Designing a nanobody against a YdcF family protein

The target is a YdcF family protein from Pseudomonadota.

Target sequence: MAIYLIIFGAAVRADGSASPSLARRVDGAWRYALAQPGAVRFLATGGVGRHGPAEALVMRDLLLARGCDEQLILLETQAGDTLESVVRCERILAGLTDIELVAVCTSGYHQYRCALLLRLLGYRVALPAMPADRPFLGGFTWGRYVAKECLALPYDVLLLLLFKLGRGLRRR

Starting nanobody, numbered sequentially along the chain: DVQLVESGGGLVQPGGSLRLSCAASESILKKPSMAWYRQGPGEQRELVAVIDTNGETMYADSVKGRFTISRDNAKNMVYLLMSNLRPEDTAVYYCNRWAFMPWGQGTQVTVSS

Computed backbone of the complex, before any changes:
Amino acid sequence: MAIYLIIFGAAVRADGSASPSLARRVDGAWRYALAQPGAVRFLATGGVGRHGPAEALVMRDLLLARGCDEQLILLETQAGDTLESVVRCERILAGLTDIELVAVCTSGYHQYRCALLLRLLGYRVALPAMPADRPFLGGFTWGRYVAKECLALPYDVLLLLLFKLGRGLRRR
Amino acid sequence: DVQLVESGGGLVQPGGSLRLSCAASESILKKPSMAWYRQGPGEQRELVAVIDTNGETMYADSVKGRFTISRDNAKNMVYLLMSNLRPEDTAVYYCNRWAFMPWGQGTQVTVSS
Repeated sequence: MAIYLIIFGAAVRADGSASPSLARRVDGAWRYALAQPGAVRFLATGGVGRHGPAEALVMRDLLLARGCDEQLILLETQAGDTLESVVRCERILAGLTDIELVAVCTSGYHQYRCALLLRLLGYRVALPAMPADRPFLGGFTWGRYVAKECLALPYDVLLLLLFKLGRGLRRR
Repeated sequence: DVQLVESGGGLVQPGGSLRLSCAASESILKKPSMAWYRQGPGEQRELVAVIDTNGETMYADSVKGRFTISRDNAKNMVYLLMSNLRPEDTAVYYCNRWAFMPWGQGTQVTVSS
């Protein structure tokens, strides 16, 4: 049984390097993983945003630079938004039989939306302490991001529930 | 195929100190994250300490403040300095890459008054 750390992507800079936000998410996930007494695996999720390469690939390279064995890293490189990341990660996780729980590794203002969506898909979810974003963003920008999350949350929940209902109605 | 050999164990009195060593049989080119584990009599193996490529460390609560993990990448060595040893620290100690199997033979540490 293993803890699966899902690391949600953030901006990749024009030169292909991680933005500070992306780097903080990976650093928080790494520190949480080192503290775990049992088995851990990583699932990096995020496709190509404004700049390539895919966010998941940038996160993989940051993990490898910390000394992580590549065999511990799963990749989801297609998602363009949070809901798509959750759905695509669920498809990867559904093929696994060793999941103890899922840890949501993303910026603190973003964690609750990701966690709720994963709980609605039936996973046990942990919310690791992540590096703070407010000191780097400033209070106004941070407040705007929190407000955006508050608006996006009910929208994504509705879409996920409709997606689940649609799958049930299609009789596979 | 990299082999890891633990050494430095022995018999020590409570409050004493030991330094465990972990030698790689060949160069660890990528300098992976390394860990010390232990298994006491009749107990499950537990993670004791981790050191990553950048030298950041993490310790089990039971050993915080008493044990120090370090590495010397030039010599392909990882160390565990154990201070203020207690009878409950009695175990076979193993070194390995973090989150990796299988395990070596380990080195016995016995703390007995």

All structures and binding effects here are model predictions, and experiments could show something different.

1. Problem: Should the nanobody changes T53→Y/M58→A be avoided? Solution: Yes, predicted binding drops. In the starting design, which is the first parent, T53 in CDR2 hydrogen-bonds to the backbone of target R66 and G67, while M58 rests against target L34 and A35. The candidate has no reliable docked position. Tyrosine may crowd a close backbone contact, or alanine may leave too little surface to pack.

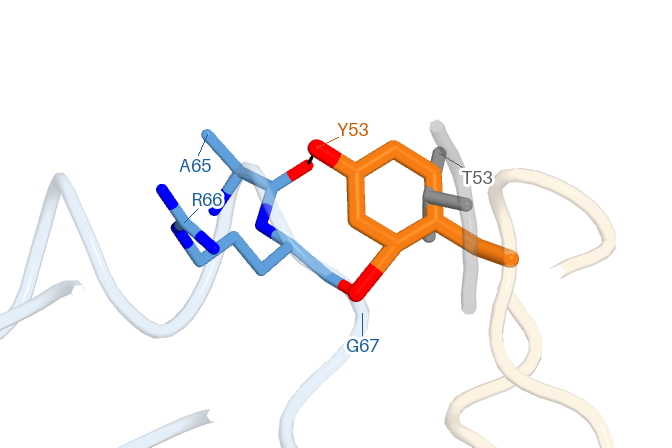
T53→Y near target A65, R66 and G67, with the old side chain gray, the new one orange and target residues blue. In every panel, a dashed line is a polar contact in that particular model; the description keeps to bonds found in a majority of the models.

2. Problem: Is W98→M likely to harm binding? Solution: Yes, it is predicted to be harmful. The parent's W98, in CDR3, lies against a hydrophobic patch of target W30, A33, L34, V40 and F42. This single change leaves the binding arrangement uncertain, suggesting that a slim, flexible methionine cannot replace the broad indole ring.

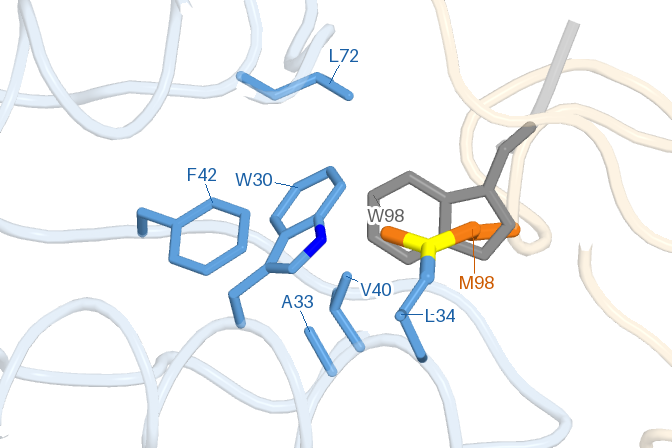
W98→M beside target W30, A33, L34, V40, F42 and L72.

3. Problem: How would you characterise the impact of K31→P/D52→E on the bound state? Solution: The modelled bound state is destabilised, with no dependable placement. The parent's K31, in CDR1, only grazes target G67, but D52 in CDR2 packs against and hydrogen-bonds to target W30 and forms a salt bridge with target R66. Glutamate keeps the charge yet may overreach these partners, and proline may distort CDR1.

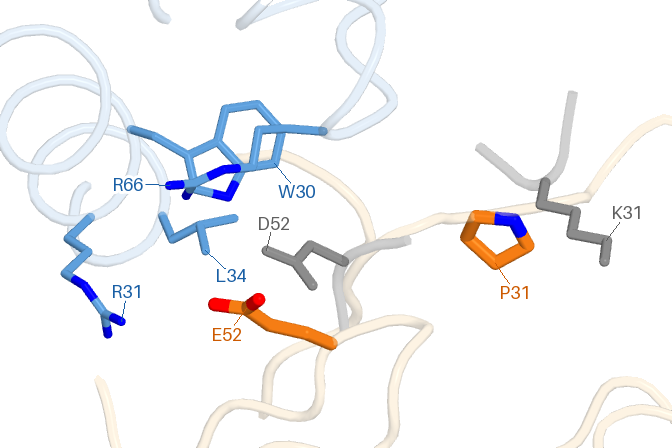
K31→P/D52→E with target W30, R31, L34 and R66.

4. Problem: Pick the right word for the S33→G/M58→A candidate's binding: stronger or weaker? Solution: Weaker, by prediction. The parent's S33, in CDR1, touches target W30 and hydrogen-bonds to the backbone of target R66 and G67. Glycine removes the hydroxyl and may loosen the loop, while alanine shortens the side chain facing target L34 and A35. Either could explain why the candidate cannot be docked with confidence.

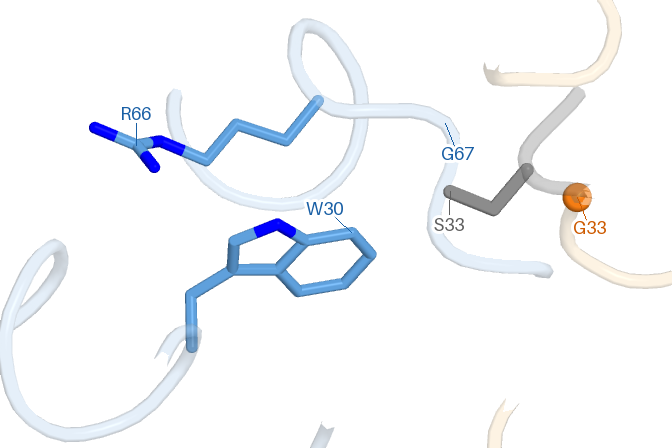
S33→G near target W30, R66 and G67.

5. Problem: Should S33→T/D52→Y be avoided? Solution: Yes, binding is expected to fall. Both nanobody positions meet target W30 and R66 in the parent. Threonine adds a methyl group there, and tyrosine replaces a small acid with a large neutral ring. The new contacts are unresolved, so crowding is only a plausible cause.

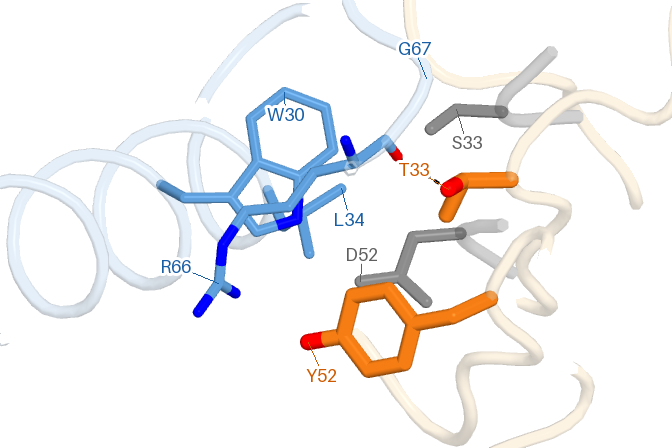
S33→T/D52→Y with target W30, L34, R66 and G67.

6. Problem: Is T53→P/A99→I likely to harm binding? Solution: Yes, harm is predicted, and no clear docking emerges. Proline lacks both the hydroxyl and the backbone NH of T53, so it probably cannot keep the same hydrogen bonds to target R66 and G67. The parent's A99, in CDR3, merely brushes target L72, and the effect of isoleucine there cannot be separated out.

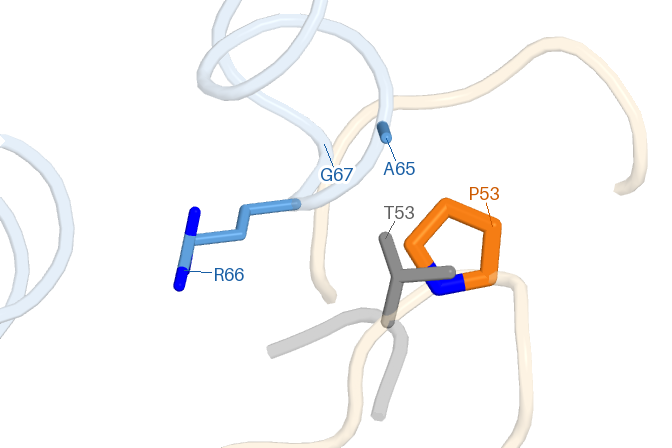
T53→P beside target A65, R66 and G67.

7. Problem: What is the impact of S33→N/V50→K on the bound state? Solution: It is destabilised in the model, and the nanobody's placement becomes doubtful. Asparagine may be too large for serine's place against the target backbone. V50, in CDR2, lightly touches target L34, so lysine would bring a charge next to a hydrophobic surface.

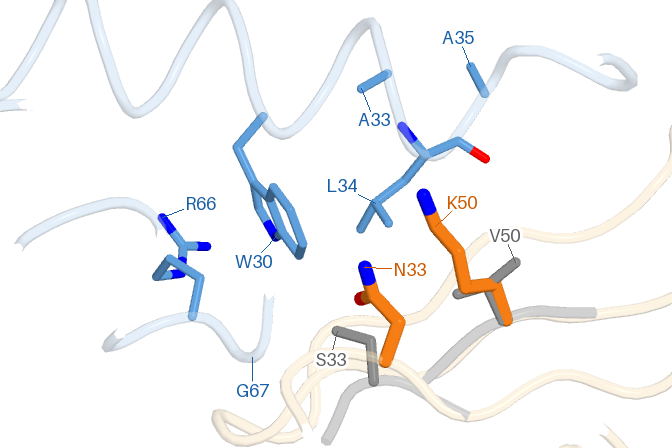
S33→N/V50→K laid onto the parent's pose, with target W30, L34, R66 and G67.

8. Problem: Is binding stronger or weaker with W98→R/F100→R? Solution: It is computed to be weaker, without a trustworthy arrangement. F100, in CDR3, has only slight contact with target D69, an acid that arginine could in principle pair with. However, arginine at 98 puts a charge where tryptophan covers the target's hydrophobic patch, which is the likelier problem.

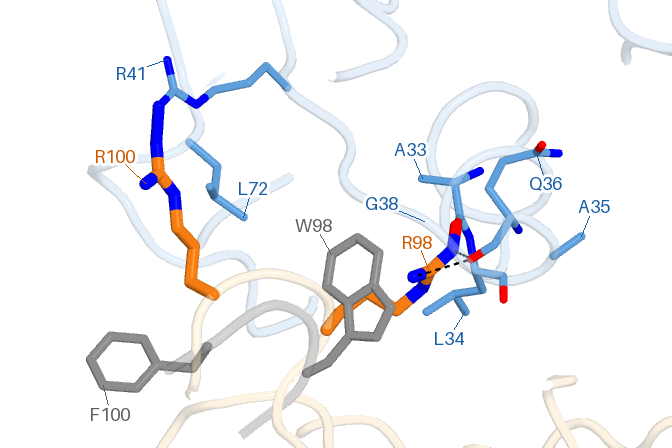
W98→R/F100→R with target A33, L34, Q36, R41 and L72.

9. Problem: Should D52→L/W98→M be avoided? Solution: Yes, modelled binding declines and the docking is again uncertain. Leucine cannot make aspartate's hydrogen bond to target W30 or its salt bridge to target R66. Since W98→M is already unfavorable alone, this candidate says little about leucine itself.

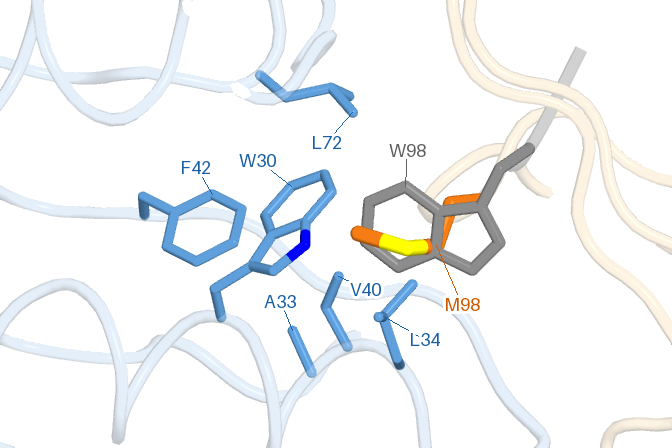
W98→M with target W30, A33, L34, V40, F42 and L72.

10. Problem: Is M58→N/A99→R likely to harm binding? Solution: No, a large benefit is predicted. N58 keeps methionine's contact with target L34 and A35. Where alanine hardly reaches the target, R99 hydrogen-bonds to the backbone of target Q36, P37 and G38 and lies against V40 and L72. Nanobody S33 also gains packing against target G67. Arginine's reach and multiple donors suit a loop's exposed carbonyls and probably explain the gain, though neither change is tested alone. Both pass into the new parent.

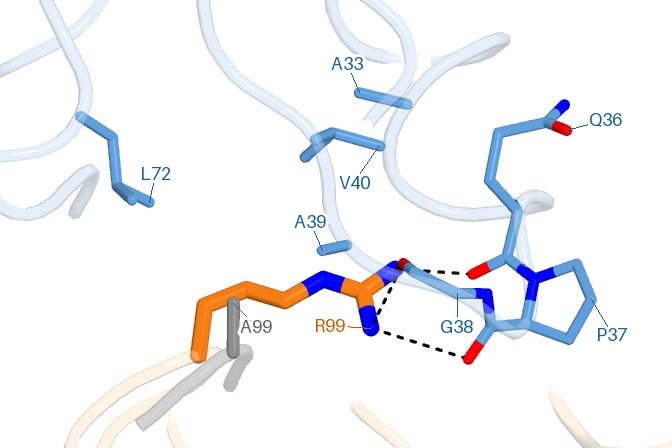
A99→R with target Q36, P37, G38, V40 and L72.

11. Problem: How would you characterise the impact of K31→R on the bound state? Solution: It is predicted to be destabilised, so the parent stays. Lysine and arginine both just skim target G67, and the contacts do not explain the loss.

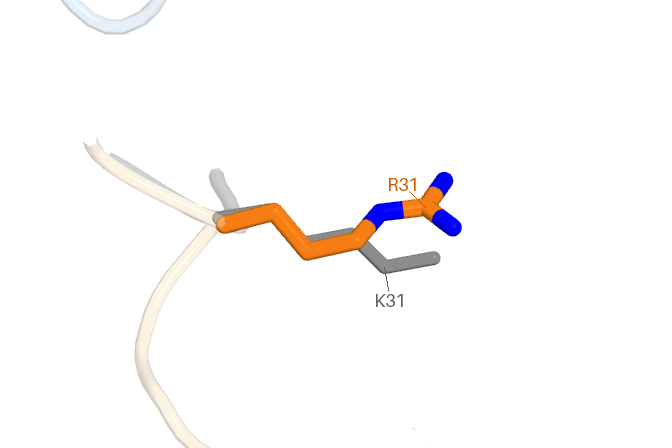
K31→R, with no target residue close enough to be drawn.

12. Problem: Pick the right word for binding with S33→H: stronger or weaker? Solution: Weaker, and by a wide predicted margin. Serine nestles against target G67 and hydrogen-bonds to the backbone of target R66 and G67, whereas the histidine candidate has no convincing fit. This single change suggests that the site has little room for a ring.

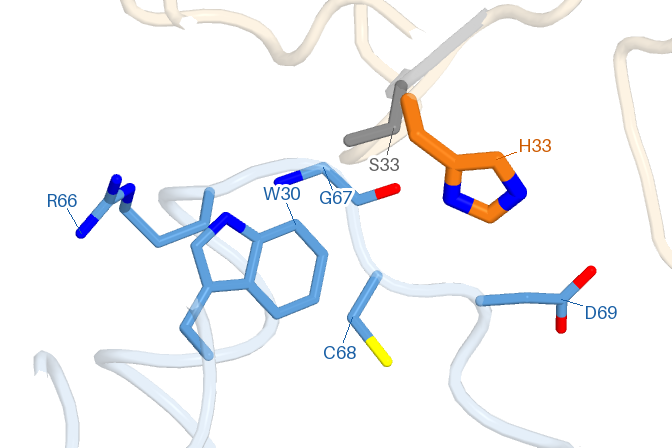
S33→H laid onto the parent's pose, with target W30, R66, G67, C68 and D69.

13. Problem: Should D52→F/N54→S be avoided? Solution: Yes, predicted binding drops sharply, and the new contacts cannot be established. Phenylalanine adds bulk and forfeits aspartate's polar links to target W30 and R66. N54, also in CDR2, only grazes target A65 and R66, making position 52 the more likely cause.

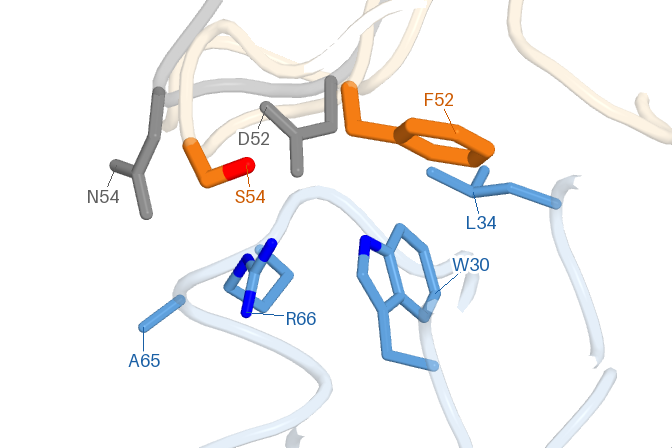
D52→F/N54→S laid onto the parent's pose, with target W30, L34, A65 and R66.

14. Problem: Is E56→I/F100→M likely to harm binding? Solution: No, the model finds it beneficial. E56, in CDR2, forms salt bridges with target R31 and R66 but also sits near the like charge of target D27. I56 touches target R31, L34 and R66 only lightly, and nanobody D52 loses its salt bridge too. Meanwhile, M100 packs against target D69, which phenylalanine scarcely reaches, and R99 settles against target G38. Less repulsion and a closer CDR3 fit may outweigh the lost bridges. Both changes are carried forward.

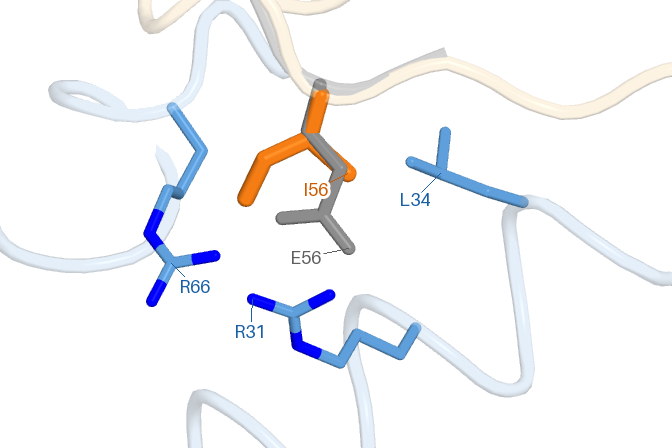
E56→I beside target R31, L34 and R66.

15. Problem: What is the impact of P32→Y on the bound state? Solution: The computed bound state is stabilised. Proline, in CDR1, makes only glancing contact with target G67, whereas tyrosine lies against target D69. Nanobody T53 also trades a hydrogen bond to the backbone of target G67 for one to A65. The ring's added contact surface may account for the gain, though removing proline could also relax the loop. This candidate becomes the parent.

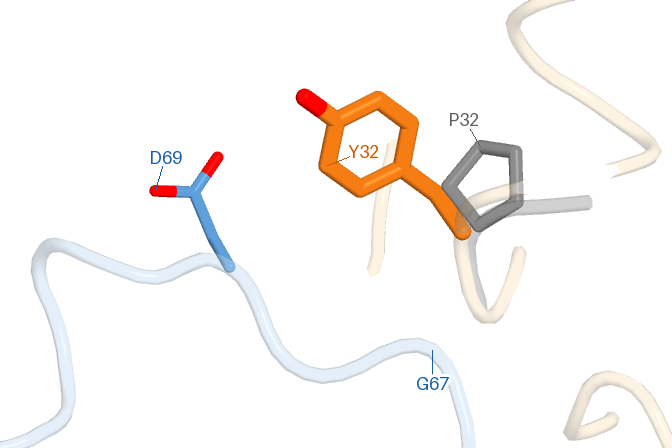
P32→Y with target G67 and D69.

16. Problem: Is binding stronger or weaker with K31→R/R99→Q? Solution: Neither; the predictions are about equal. Position 31 still only brushes target L64 and G67. Q99 replaces arginine's hydrogen bonds to the backbone of target Q36, P37 and G38 with bonds to G38 and V40, and packs against A39, V40 and L72. Nanobody S33 loses its packing on target W30, as does W98 on target L72. Glutamine appears to be another workable partner for this backbone, but the parent is kept.

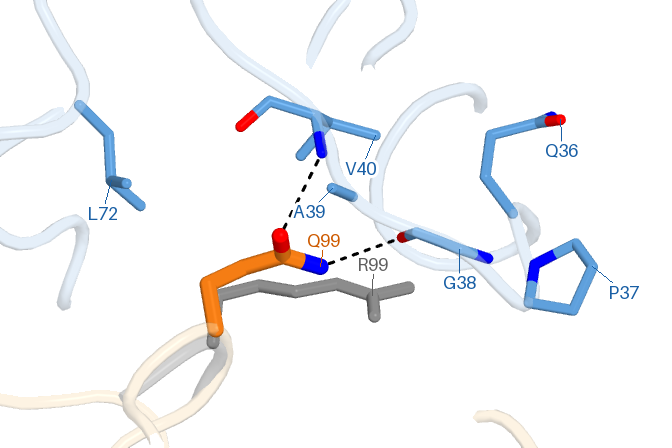
R99→Q with target Q36, P37, G38, A39, V40 and L72.

17. Problem: Should Y32→T/D52→E be avoided? Solution: Yes, expected binding falls steeply, and no reliable complex emerges. Threonine removes the ring that meets target D69, while the longer glutamate may upset the hydrogen bond to target W30. Their shares of the loss are unknown.

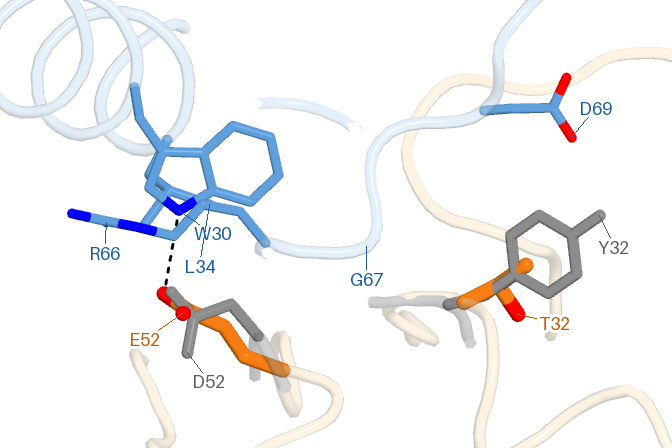
Y32→T/D52→E with target W30, L34, R66, G67 and D69.

The best design is candidate 15, which carries P32→Y/E56→I/M58→N/A99→R/F100→M. It has a confidently modelled interface and is predicted to bind far better than the start.

Final sequence: DVQLVESGGGLVQPGGSLRLSCAASESILKKYSMAWYRQGPGEQRELVAVIDTNGITNYADSVKGRFTISRDNAKNMVYLLMSNLRPEDTAVYYCNRWRMMPWGQGTQVTVSS

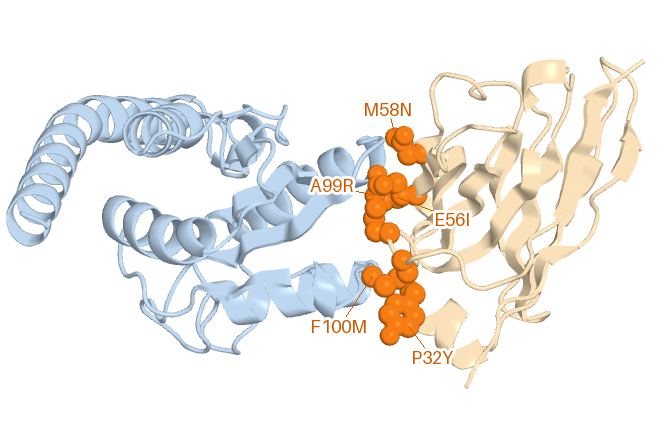
The whole final complex, with the target pale blue, the nanobody pale orange and side chains that differ from the start as orange spheres.

Against this target, the predictions favor a broad aromatic side chain at nanobody position 98, where tryptophan covers target W30, A33, L34, V40, F42 and L72. Beside it, position 99 appears to need a long hydrogen-bond donor, arginine or perhaps glutamine, for the target backbone around G38. The small polar residues S33, D52 and T53 suit target W30 and the backbone from A65 to G67. Around target D69, the favored design supplies packing from Y32 and M100 and a salt bridge from R97, while V50 and N58 rest against target L34.

The predictions argue against giving up the ring at 98, adding bulk at 33 or making the lone change K31→R. Replacing D52 or T53 also looks risky, although neither is changed alone. Salt bridges to target R31 and R66 appear dispensable, so close packing and hydrogen bonds to the target's backbone look like the better priorities.